# Substitutions in a nanobody against a Rufibacter CheY-like protein

Target, a CheY-like chemotaxis protein from Rufibacter (possibly one domain of it): MTVLSSICLIDDDNIYQYYSKSLILTSGKAEKVLQFFDGQEALEFLTQHQHEAGLLPELILLDLEMPYMDGWQFLDQFSQLQLAKEVTLYIASSSTSMIDQDRAKKYPQVKGYMIKPMRAEQFVEIINSVTNTPEA

Starting nanobody, numbered sequentially along the chain: QVQLAETGGGLVQPGGARTLSCAASESVSSMHNMGWYRQAPGKPRELVAEIFRRGIPLYGDSLKGRFTISRDNAANTVNLQMNNLAPEDTALYYCNADYISSGRFGTYWGQGTQVTVSS

The predicted pose of the binder on its target:
């Protein structure tokens, strides 16, 4: 199985951040886990390194409900970046709202929408979608 | 490229306290994150605590609020204050850091320091 160079978690929930990092590291599916606890810090990192493919994550798991810069505000600015490599983004939210899920479909950069907490089976499925070409 | 050195391990009685220190060859304030993992015999390695560049700490759920991580810029160390220690805290404790240098994102480990809580 392919190992990603890094997975980025953007979420203000410390419990989710801890368990998700533990899940990822135990899986052996990523070499690094990049963690940001607010959207502005994550956006600053991605902007600073947007032309350095080796420093960019291959997968972002993005929370919607964060203080100061929420996930939607992050997505609006993220869409303006010219990234040196393809970055897959999933929304990872506790929201089951159909309004939020329908809104996410309007963002072409959003590959999927995951309801937290992340289960090991869901994580494997997400990783496979990043490393494998989707079958027709 | 980054060297990490742990100190502060040893034997401690139940209910006791101990501070682990991790000295770094680069500025601890420039690390993306730096912290502590532990591994007890026959168990997988687990994250204990880490501190991120903006000073945000992250703690393992099993710690029950007994451990505190802090960064000491003057001493250039990241420290783990462990209180009310119990036999289940017996483990080899490793310092860990992520650091960006020369356009590379590197992960670095110390050699580990043993903490043993007597029964």
């Amino acid at each position: 199985m392919t190992v990603l160079s890094s997975i980025c978690l953007i979420d203000d929930d410390n419990i989710y951040q801890y368990y998700s990092k533990s899940l990822i590291l135990t899986s052996g599916k990523a070499e690094k886990v990049l963690q940001f606890f607010d959207g502005q810090e994550a956006l600053e990192f991605l902007t600073q390194h947007q032309h350095e493919a080796g420093l960019l994550p291959e997968l972002i798991l993005l929370d919607l409900e964060m203080p100061y810069m929420d996930g939607w505000q992050f997505l609006d600015q993220f869409s303006q970046l010219q990234l040196a490599k393809e970055v897959t983004l999933y929304i990872a939210s506790s929201s089951t709202s159909m309004i939020d899920q329908d809104r996410a479909k309007k963002y072409p950069q959003v590959k999927g929408y995951m309801i937290k907490p992340m289960r090991a089976e869901q994580f494997v499925e997400i990783i496979n979608s990043v490393t494998n070409t989707p079958e027709a | 490229q980054v060297q990490l050195a742990e100190t502060g391990g040893g034997l401690v009685q139940p209910g006791g306290a101990r501070t682990l220190s991790c000295a770094a060859s680069e500025s601890v304030s420039s690390m993306h994150n730096m912290g502590w993992y532990r591994q007890a015999p026959g168990k997988p390695r687990e994250l204990v605590a880490e501190i991120f560049r903006r000073g945000i700490p992250l703690y393992g759920d099993s710690l029950k609020g007994r451990f505190t991580i802090s960064r000491d810029n003057a001493a250039n160390t990241v420290n783990l204050q462990m209180n009310n220690l119990a036999p289940e805290d017996t483990a080899l404790y490793y310092c860990n850091a992520d650091y960006i240098s020369s356009g590379r994102f590197g992960t670095y480990w110390g050699q580990g320091t043993q903490v043993t809580v007597s029964s």

All structures and binding outcomes here are computed, not measured.

## Mutant 1: Leu58Phe and Gly106Thr

Problem: The binder's Leu58, in CDR2, packs against the target's helical Asn14, Gln17 and Tyr18, while Gly106, in CDR3, grazes target Lys32. Do Leu58Phe and Gly106Thr improve the predicted fit?

Solution: No, predicted binding worsens sharply, and no reliable binding mode emerges. Both substitutions add bulk and may crowd the interface, but their effects cannot be separated. The starting design stays.

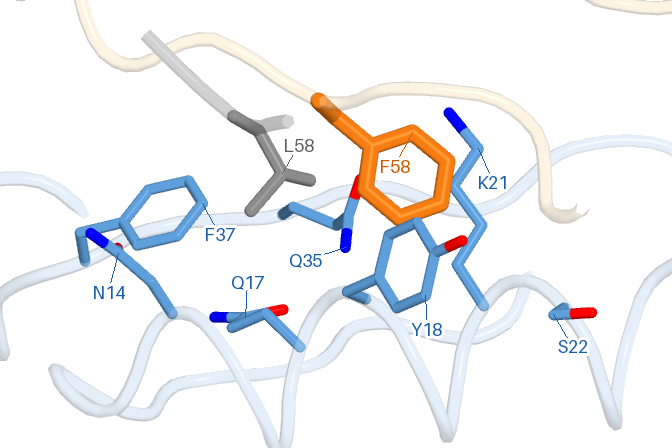
Leu58Phe near Asn14, Gln17 and Tyr18, with the old side chain gray, the new one orange and target residues blue. The close-ups each come from a single predicted structure, whose polar contacts are dashed; the text goes by what most predictions agree on, which may be fewer bonds.

## Mutant 2: Asp98Lys

Problem: Asp98, in the binder's CDR3, only brushes target Val33. Is Asp98Lys predicted to bind more strongly or more weakly than the starting design?

Solution: Much more weakly, with no dependable placement on the target. The reversed charge may be repelled by target Lys21 or may unsettle CDR3. The substitution is dropped.

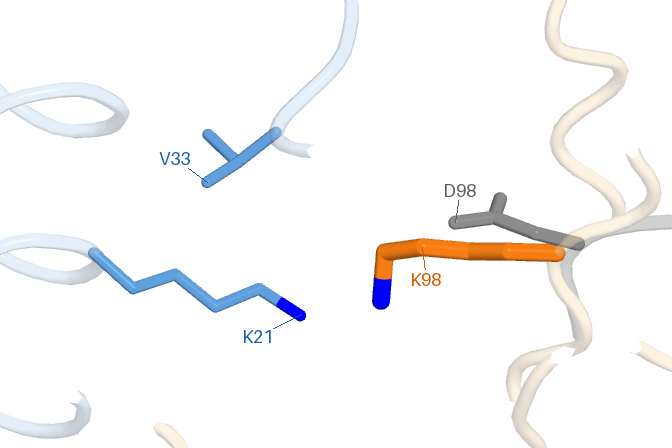
Asp98Lys, laid onto the earlier design's pose, with target Lys21 and Val33.

## Mutant 3: Arg54Ala and Phe105Asn

Problem: The binder's Arg54, in CDR2, forms salt bridges with target Asp38 and Glu41. Its Phe105, in CDR3, rests on target Lys32, Leu34 and Leu55. Is predicted binding preserved with Arg54Ala and Phe105Asn?

Solution: No, it is greatly reduced, and the complex becomes uncertain. Losing a positive charge and a hydrophobic ring together probably costs too much. Neither substitution is kept.

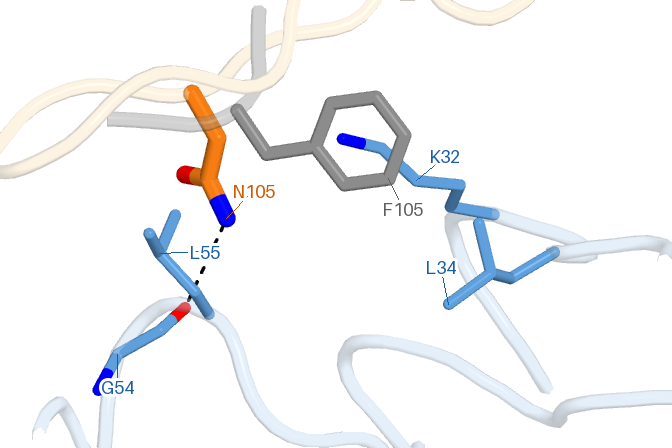
Phe105Asn with target Lys32, Leu34, Gly54 and Leu55.

## Mutant 4: Ile56Asn

Problem: The binder's Ile56, in CDR2, packs against Phe37 in a target loop. Does Ile56Asn improve the modelled interface?

Solution: Yes, predicted binding improves, although Asn56 makes only glancing contact with Phe37. The contacts do not explain the gain; a polar side chain may suit the CDR2 turn better. This becomes the best design so far.

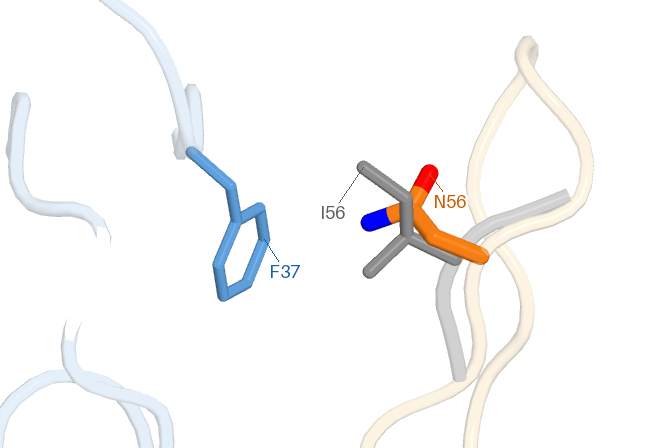
Ile56Asn beside target Phe37.

## Mutant 5: Ile100Val and Phe105Val

Problem: In the binder's CDR3, Ile100 and Phe105 both contact target Phe45 and Leu55, and Phe105 also reaches Lys32 and Leu34. Should Ile100Val with Phe105Val bind more strongly or more weakly than the best design so far?

Solution: The prediction is far weaker binding, with no trustworthy pose. Shortening both side chains probably leaves this hydrophobic patch poorly covered. The pair is dropped.

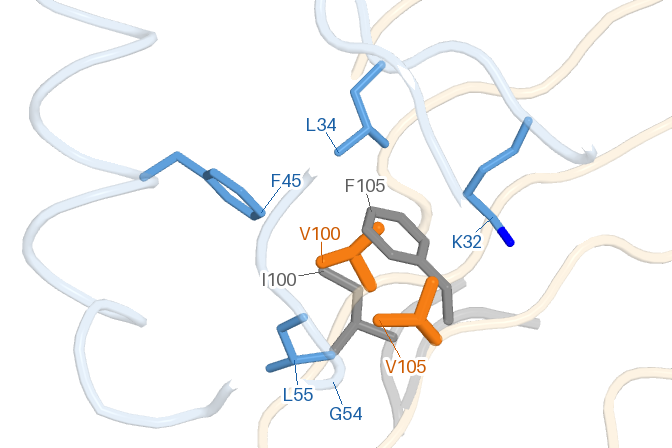
Ile100Val and Phe105Val with target Lys32, Leu34, Phe45, Gly54 and Leu55.

## Mutant 6: Asn33Val and Leu58Phe

Problem: The binder's Asn33, in CDR1, skims target Lys21, and its Leu58 now lies against target Asn14, Tyr18 and Phe37. Does predicted binding hold up with Asn33Val and Leu58Phe?

Solution: No, it falls steeply. Val33 has no lasting target contact. Phe58 keeps leucine's partners and adds target Gln17, but the binder's framework Leu47 loses target Tyr18. The ring may displace its neighbors, which would also fit mutant 1, though neither mutant isolates it. Both substitutions are discarded.

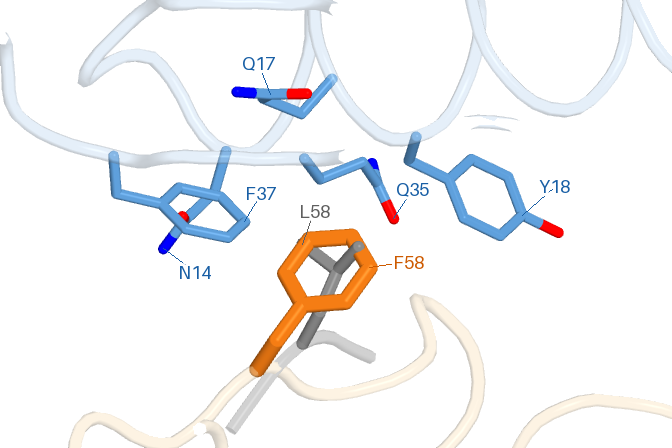
Leu58Phe with target Asn14, Gln17, Tyr18, Gln35 and Phe37.

## Mutant 7: Glu50Lys and Tyr59Glu

Problem: In the binder's CDR2, Glu50 forms a salt bridge with target Lys21, and Tyr59 lightly touches target Tyr18. Do Glu50Lys and Tyr59Glu improve computed complementarity?

Solution: No, predicted binding is far worse, and the nanobody finds no convincing position. Lysine facing lysine would turn attraction into repulsion, though Tyr59Glu may also contribute. Neither is kept.

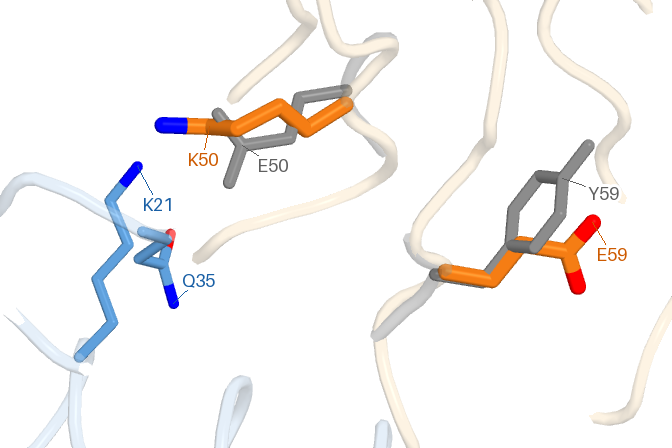
Glu50Lys and Tyr59Glu, laid onto the earlier design's pose, with target Lys21 and Gln35.

## Mutant 8: His32Tyr and Phe105Leu

Problem: The binder's His32, in CDR1, packs against Phe36 on a target strand, while its Phe105 covers target Lys32, Leu34, Phe45 and Leu55. Do His32Tyr and Phe105Leu make a stronger or a weaker predicted binder?

Solution: A weaker one. Tyr32 spreads across target Leu34, Phe36 and Phe45, while Leu105 retains only Lys32. The binder's Ile100 loses target Phe45, and its Leu58 loses target Phe37. Tyrosine may intrude on Ile100's space, but either substitution could be responsible. The pair is not adopted.

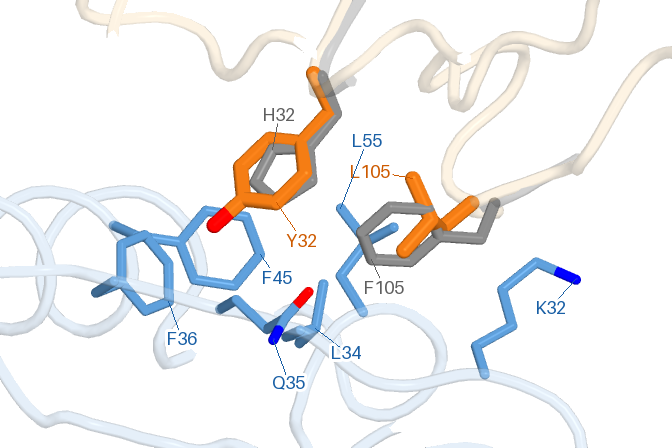
His32Tyr and Phe105Leu with target Lys32, Leu34, Phe36, Phe45 and Leu55.

## Mutant 9: Arg104Met and Phe105Gln

Problem: The binder's Arg104 grazes target Leu55, next to Phe105 on the hydrophobic patch. Is predicted binding preserved with Arg104Met and Phe105Gln?

Solution: No, it is reduced. Met104 makes no steady contact, while Gln105 touches target Leu55 and hydrogen-bonds to the backbone of target Gly54. Other hydrogen bonds appear, but the binder's Ile100 loses Leu55 and its Thr107 loses a hydrogen bond to target Lys32. The new polar contacts apparently fail to compensate, and the pair is dropped.

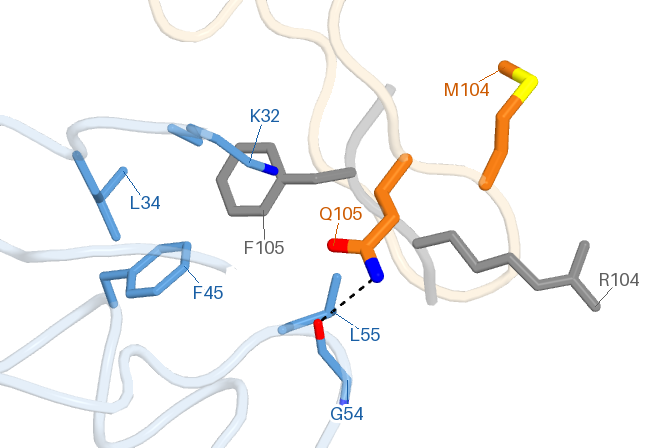
Arg104Met and Phe105Gln with target Lys32, Leu34, Phe45, Gly54 and Leu55.

## Mutant 10: His32Phe and Glu50Trp

Problem: The binder's His32 rests on target Phe36, and its Glu50 pairs with target Lys21. Do His32Phe and Glu50Trp improve the predicted fit?

Solution: No, predicted binding worsens. Phe32 reaches target Leu34, Phe36 and Phe45, and Trp50 leans on target Tyr18. The Lys21 salt bridge disappears, as does the one between binder Arg54 and target Glu44. Added aromatic packing seems a poor exchange for those charge pairs, so neither substitution stays.

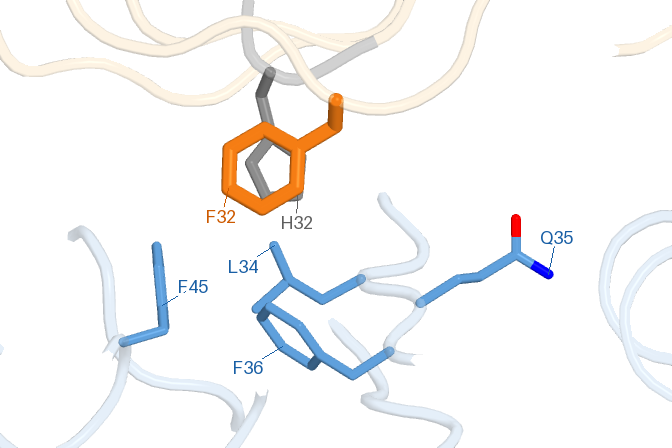
His32Phe with target Leu34, Gln35, Phe36 and Phe45.

## Mutant 11: Asn33Thr

Problem: The binder's Asn33 makes only marginal contact with target Lys21. Is Asn33Thr expected to bind more strongly or more weakly than the best design so far?

Solution: Neither; predicted binding is about the same. Thr33 has no persistent target contact, and the binder's Ile100 loses target Phe45 at no evident cost. Asparagine's light touch probably contributes little. The best design so far is unchanged.

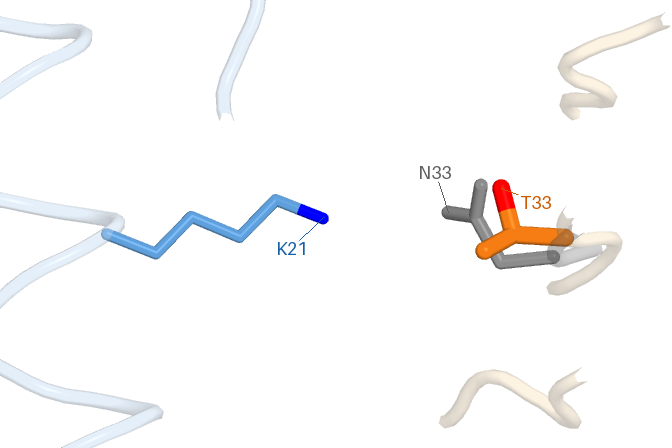
Asn33Thr with target Lys21.

## Mutant 12: Arg54Ser and Asn56Ser

Problem: The binder's Arg54 now forms salt bridges with target Asp38, Glu41 and Glu44, and its Asn56 brushes target Phe37. Does predicted binding survive Arg54Ser and Asn56Ser?

Solution: No, it drops sharply, leaving no credible pose. Serine has neither the reach nor the charge to engage the acidic cluster. That explanation also fits mutant 3, although Arg54 is never replaced alone. Both substitutions are dropped.

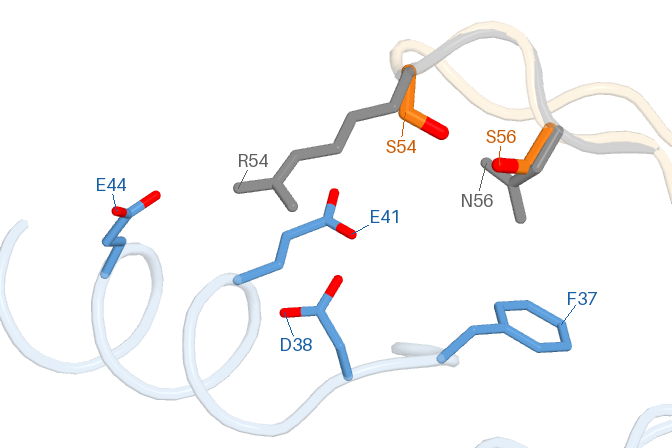
Arg54Ser and Asn56Ser, laid onto the earlier design's pose, with target Phe37, Asp38, Glu41 and Glu44.

## Mutant 13: Tyr59Phe

Problem: The binder's Tyr59 is in faint contact with target Tyr18. Does removing its hydroxyl through Tyr59Phe improve the modelled interface?

Solution: No, predicted binding worsens. Phe59 still just grazes Tyr18, and the binder's Asn56 gains packing against target Phe37. These contacts do not account for the loss; the hydroxyl may support the nanobody's own structure. Tyr59 stays.

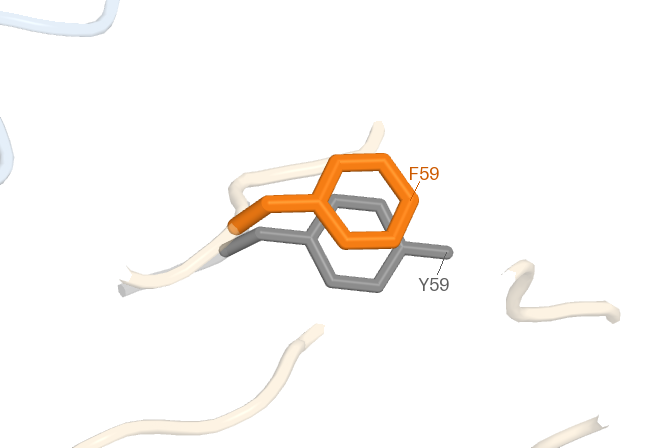
Tyr59Phe, with no target residue close enough to be drawn.

## Mutant 14: His32Tyr

Problem: The binder's His32 sits against target Phe36. Does His32Tyr alone give a stronger or a weaker predicted binder?

Solution: A weaker one, even though Tyr32 packs against target Leu34 and Phe36 and hydrogen-bonds to the backbone of Gln35. Every mutant with a larger ring here fares worse, suggesting that histidine's size suits the site. This substitution could also explain the decline in mutant 8. His32 stays.

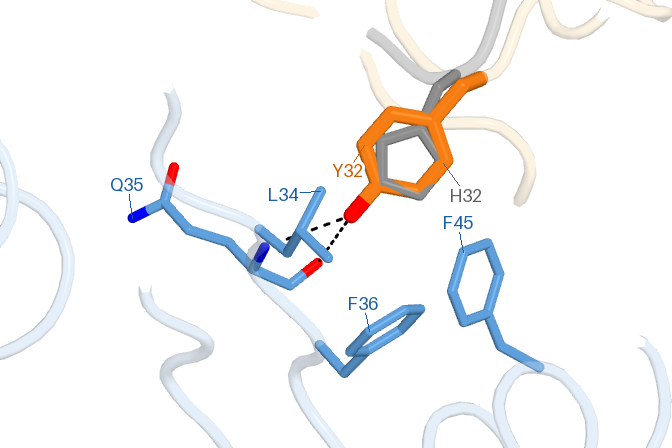
His32Tyr with target Leu34, Gln35, Phe36 and Phe45.

## Mutant 15: Pro57Lys and Phe105Leu

Problem: Pro57, in the binder's CDR2, has no steady target contact, while its Phe105 lies across target Lys32, Leu34, Phe45 and Leu55. Is predicted binding preserved with Pro57Lys and Phe105Leu?

Solution: Preserved and greatly improved. Lys57 brushes target Asn14, and Leu105 packs against target Lys32 and hydrogen-bonds to it through the backbone. The binder's Leu47 gains a backbone hydrogen bond to target Tyr18, while Asn56 and Leu58 gain packing on target Phe37 and Gln17, respectively. Arg54 loses its salt bridges to target Asp38 and Glu41.

Removing proline may let CDR2 settle against the helix, but neither substitution is tested alone. Both enter the best design so far.

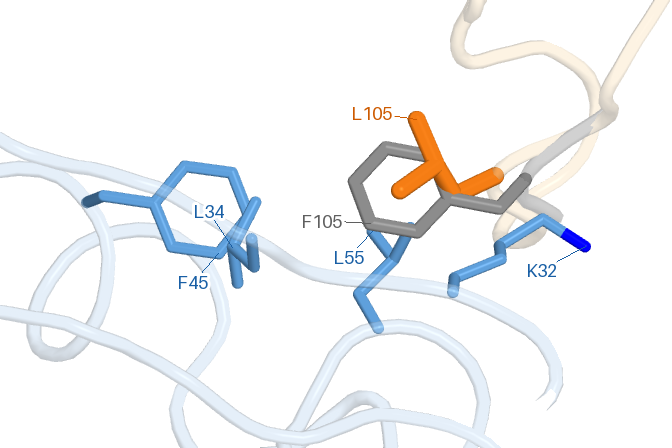
Phe105Leu with target Lys32, Leu34, Phe45 and Leu55.

## Mutant 16: Leu58Ile and Gly106Asn

Problem: The binder's Leu58 contacts target Asn14, Gln17, Tyr18 and Phe37, and its Gly106 skims target Lys32. Do Leu58Ile and Gly106Asn improve computed complementarity?

Solution: Yes, predicted binding improves. Ile58 keeps all of leucine's partners except Gln17, and Asn106 still only skims Lys32. The binder's His32 gains target Phe45 and its Leu47 gains target Lys21, while Leu105 lets go of Lys32. The nanobody may seat more snugly, though the credit cannot be divided. Both substitutions are carried forward.

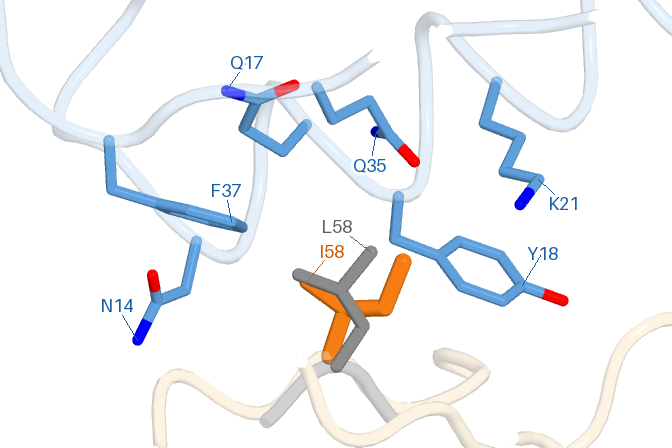
Leu58Ile with target Asn14, Gln17, Tyr18, Lys21, Gln35 and Phe37.

## Mutant 17: Asn56Leu and Ile100Leu

Problem: The binder's Asn56 now packs against target Phe37, and its Ile100 against target Phe45 and Leu55. With Asn56Leu and Ile100Leu, is predicted binding stronger or weaker than in the best design so far?

Solution: Far weaker, with no reliable complex. Leucine at 56 restores the hydrophobic character removed in mutant 4, and position 100 may need isoleucine's particular shape. Either could matter, and neither substitution is kept.

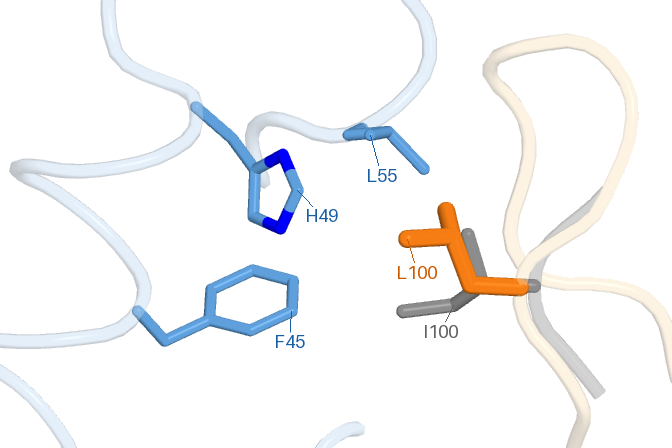
Ile100Leu with target Phe45, His49 and Leu55.

## Mutant 18: Lys57Ile

Problem: The binder's Lys57 now makes a backbone hydrogen bond with target Asn14. Is predicted binding preserved with Lys57Ile?

Solution: No, it is reduced. That bond persists, and the binder's Asp61 gains contact with target Tyr18. However, the binder's His32 loses target Phe45, and its Leu47 loses the hydrogen bond to Tyr18. A flexible, polar side chain may suit this position better than a branched hydrophobic one. Lys57 stays.

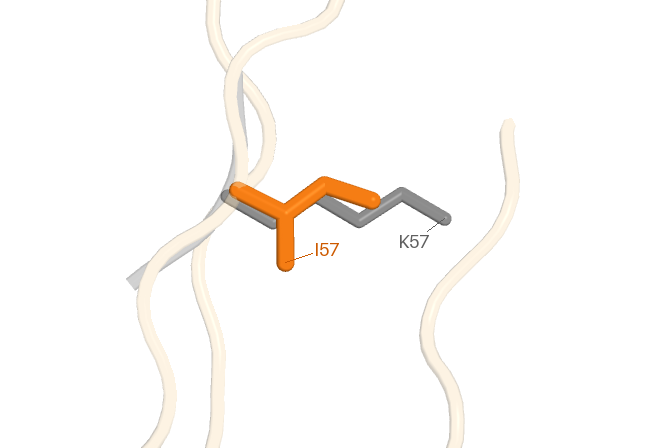
Lys57Ile, with no target residue near enough to be drawn.

## The final design

The overall best is mutant 16, which carries Ile56Asn, Pro57Lys, Leu58Ile, Phe105Leu and Gly106Asn. It is predicted to bind far better than the starting design, with a confidently modelled interface.

Final sequence: QVQLAETGGGLVQPGGARTLSCAASESVSSMHNMGWYRQAPGKPRELVAEIFRRGNKIYGDSLKGRFTISRDNAANTVNLQMNNLAPEDTALYYCNADYISSGRLNTYWGQGTQVTVSS

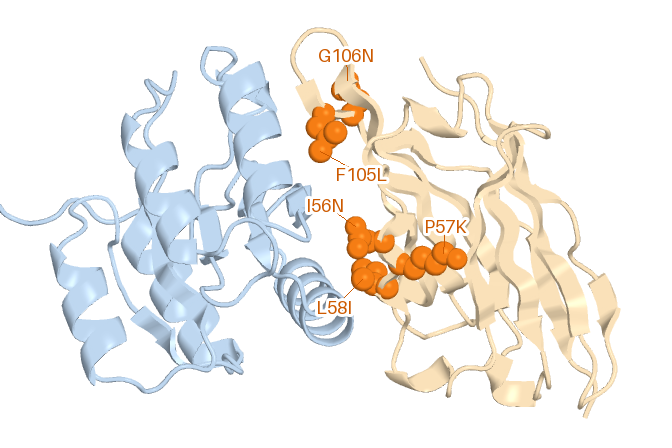
The whole final complex, with the target pale blue, the binder pale orange and side chains that differ from the start as orange spheres.

## What this target wants from a binder

The predictions favor moderately sized side chains on the target's hydrophobic surfaces. The binder's His32 covers target Leu34, Phe36 and Phe45, and its Ile100 meets Phe45 and Leu55. Binder Tyr37, Leu47 and Ile58 line the target helix from Asn14 to Leu25, while binder Phe52 rests on target Gln35 and Phe37.

They also favor matched charges and polar support. Binder Glu50 pairs with target Lys21, Arg54 with target Glu44, and Thr107 hydrogen-bonds to target Lys32. Polar residues suit binder positions 56 and 57, and Asp98 and Tyr59 are worth keeping despite their slight contacts.

The predictions disfavor larger rings at binder position 32 and lysine at 98. With less certainty, since these substitutions come in pairs, they also disfavor phenylalanine at 58, removing the charges at 50 or 54, and replacing Ile100. Extra contacts alone are a poor guide, as several mutants gain them and are still predicted to bind more weakly.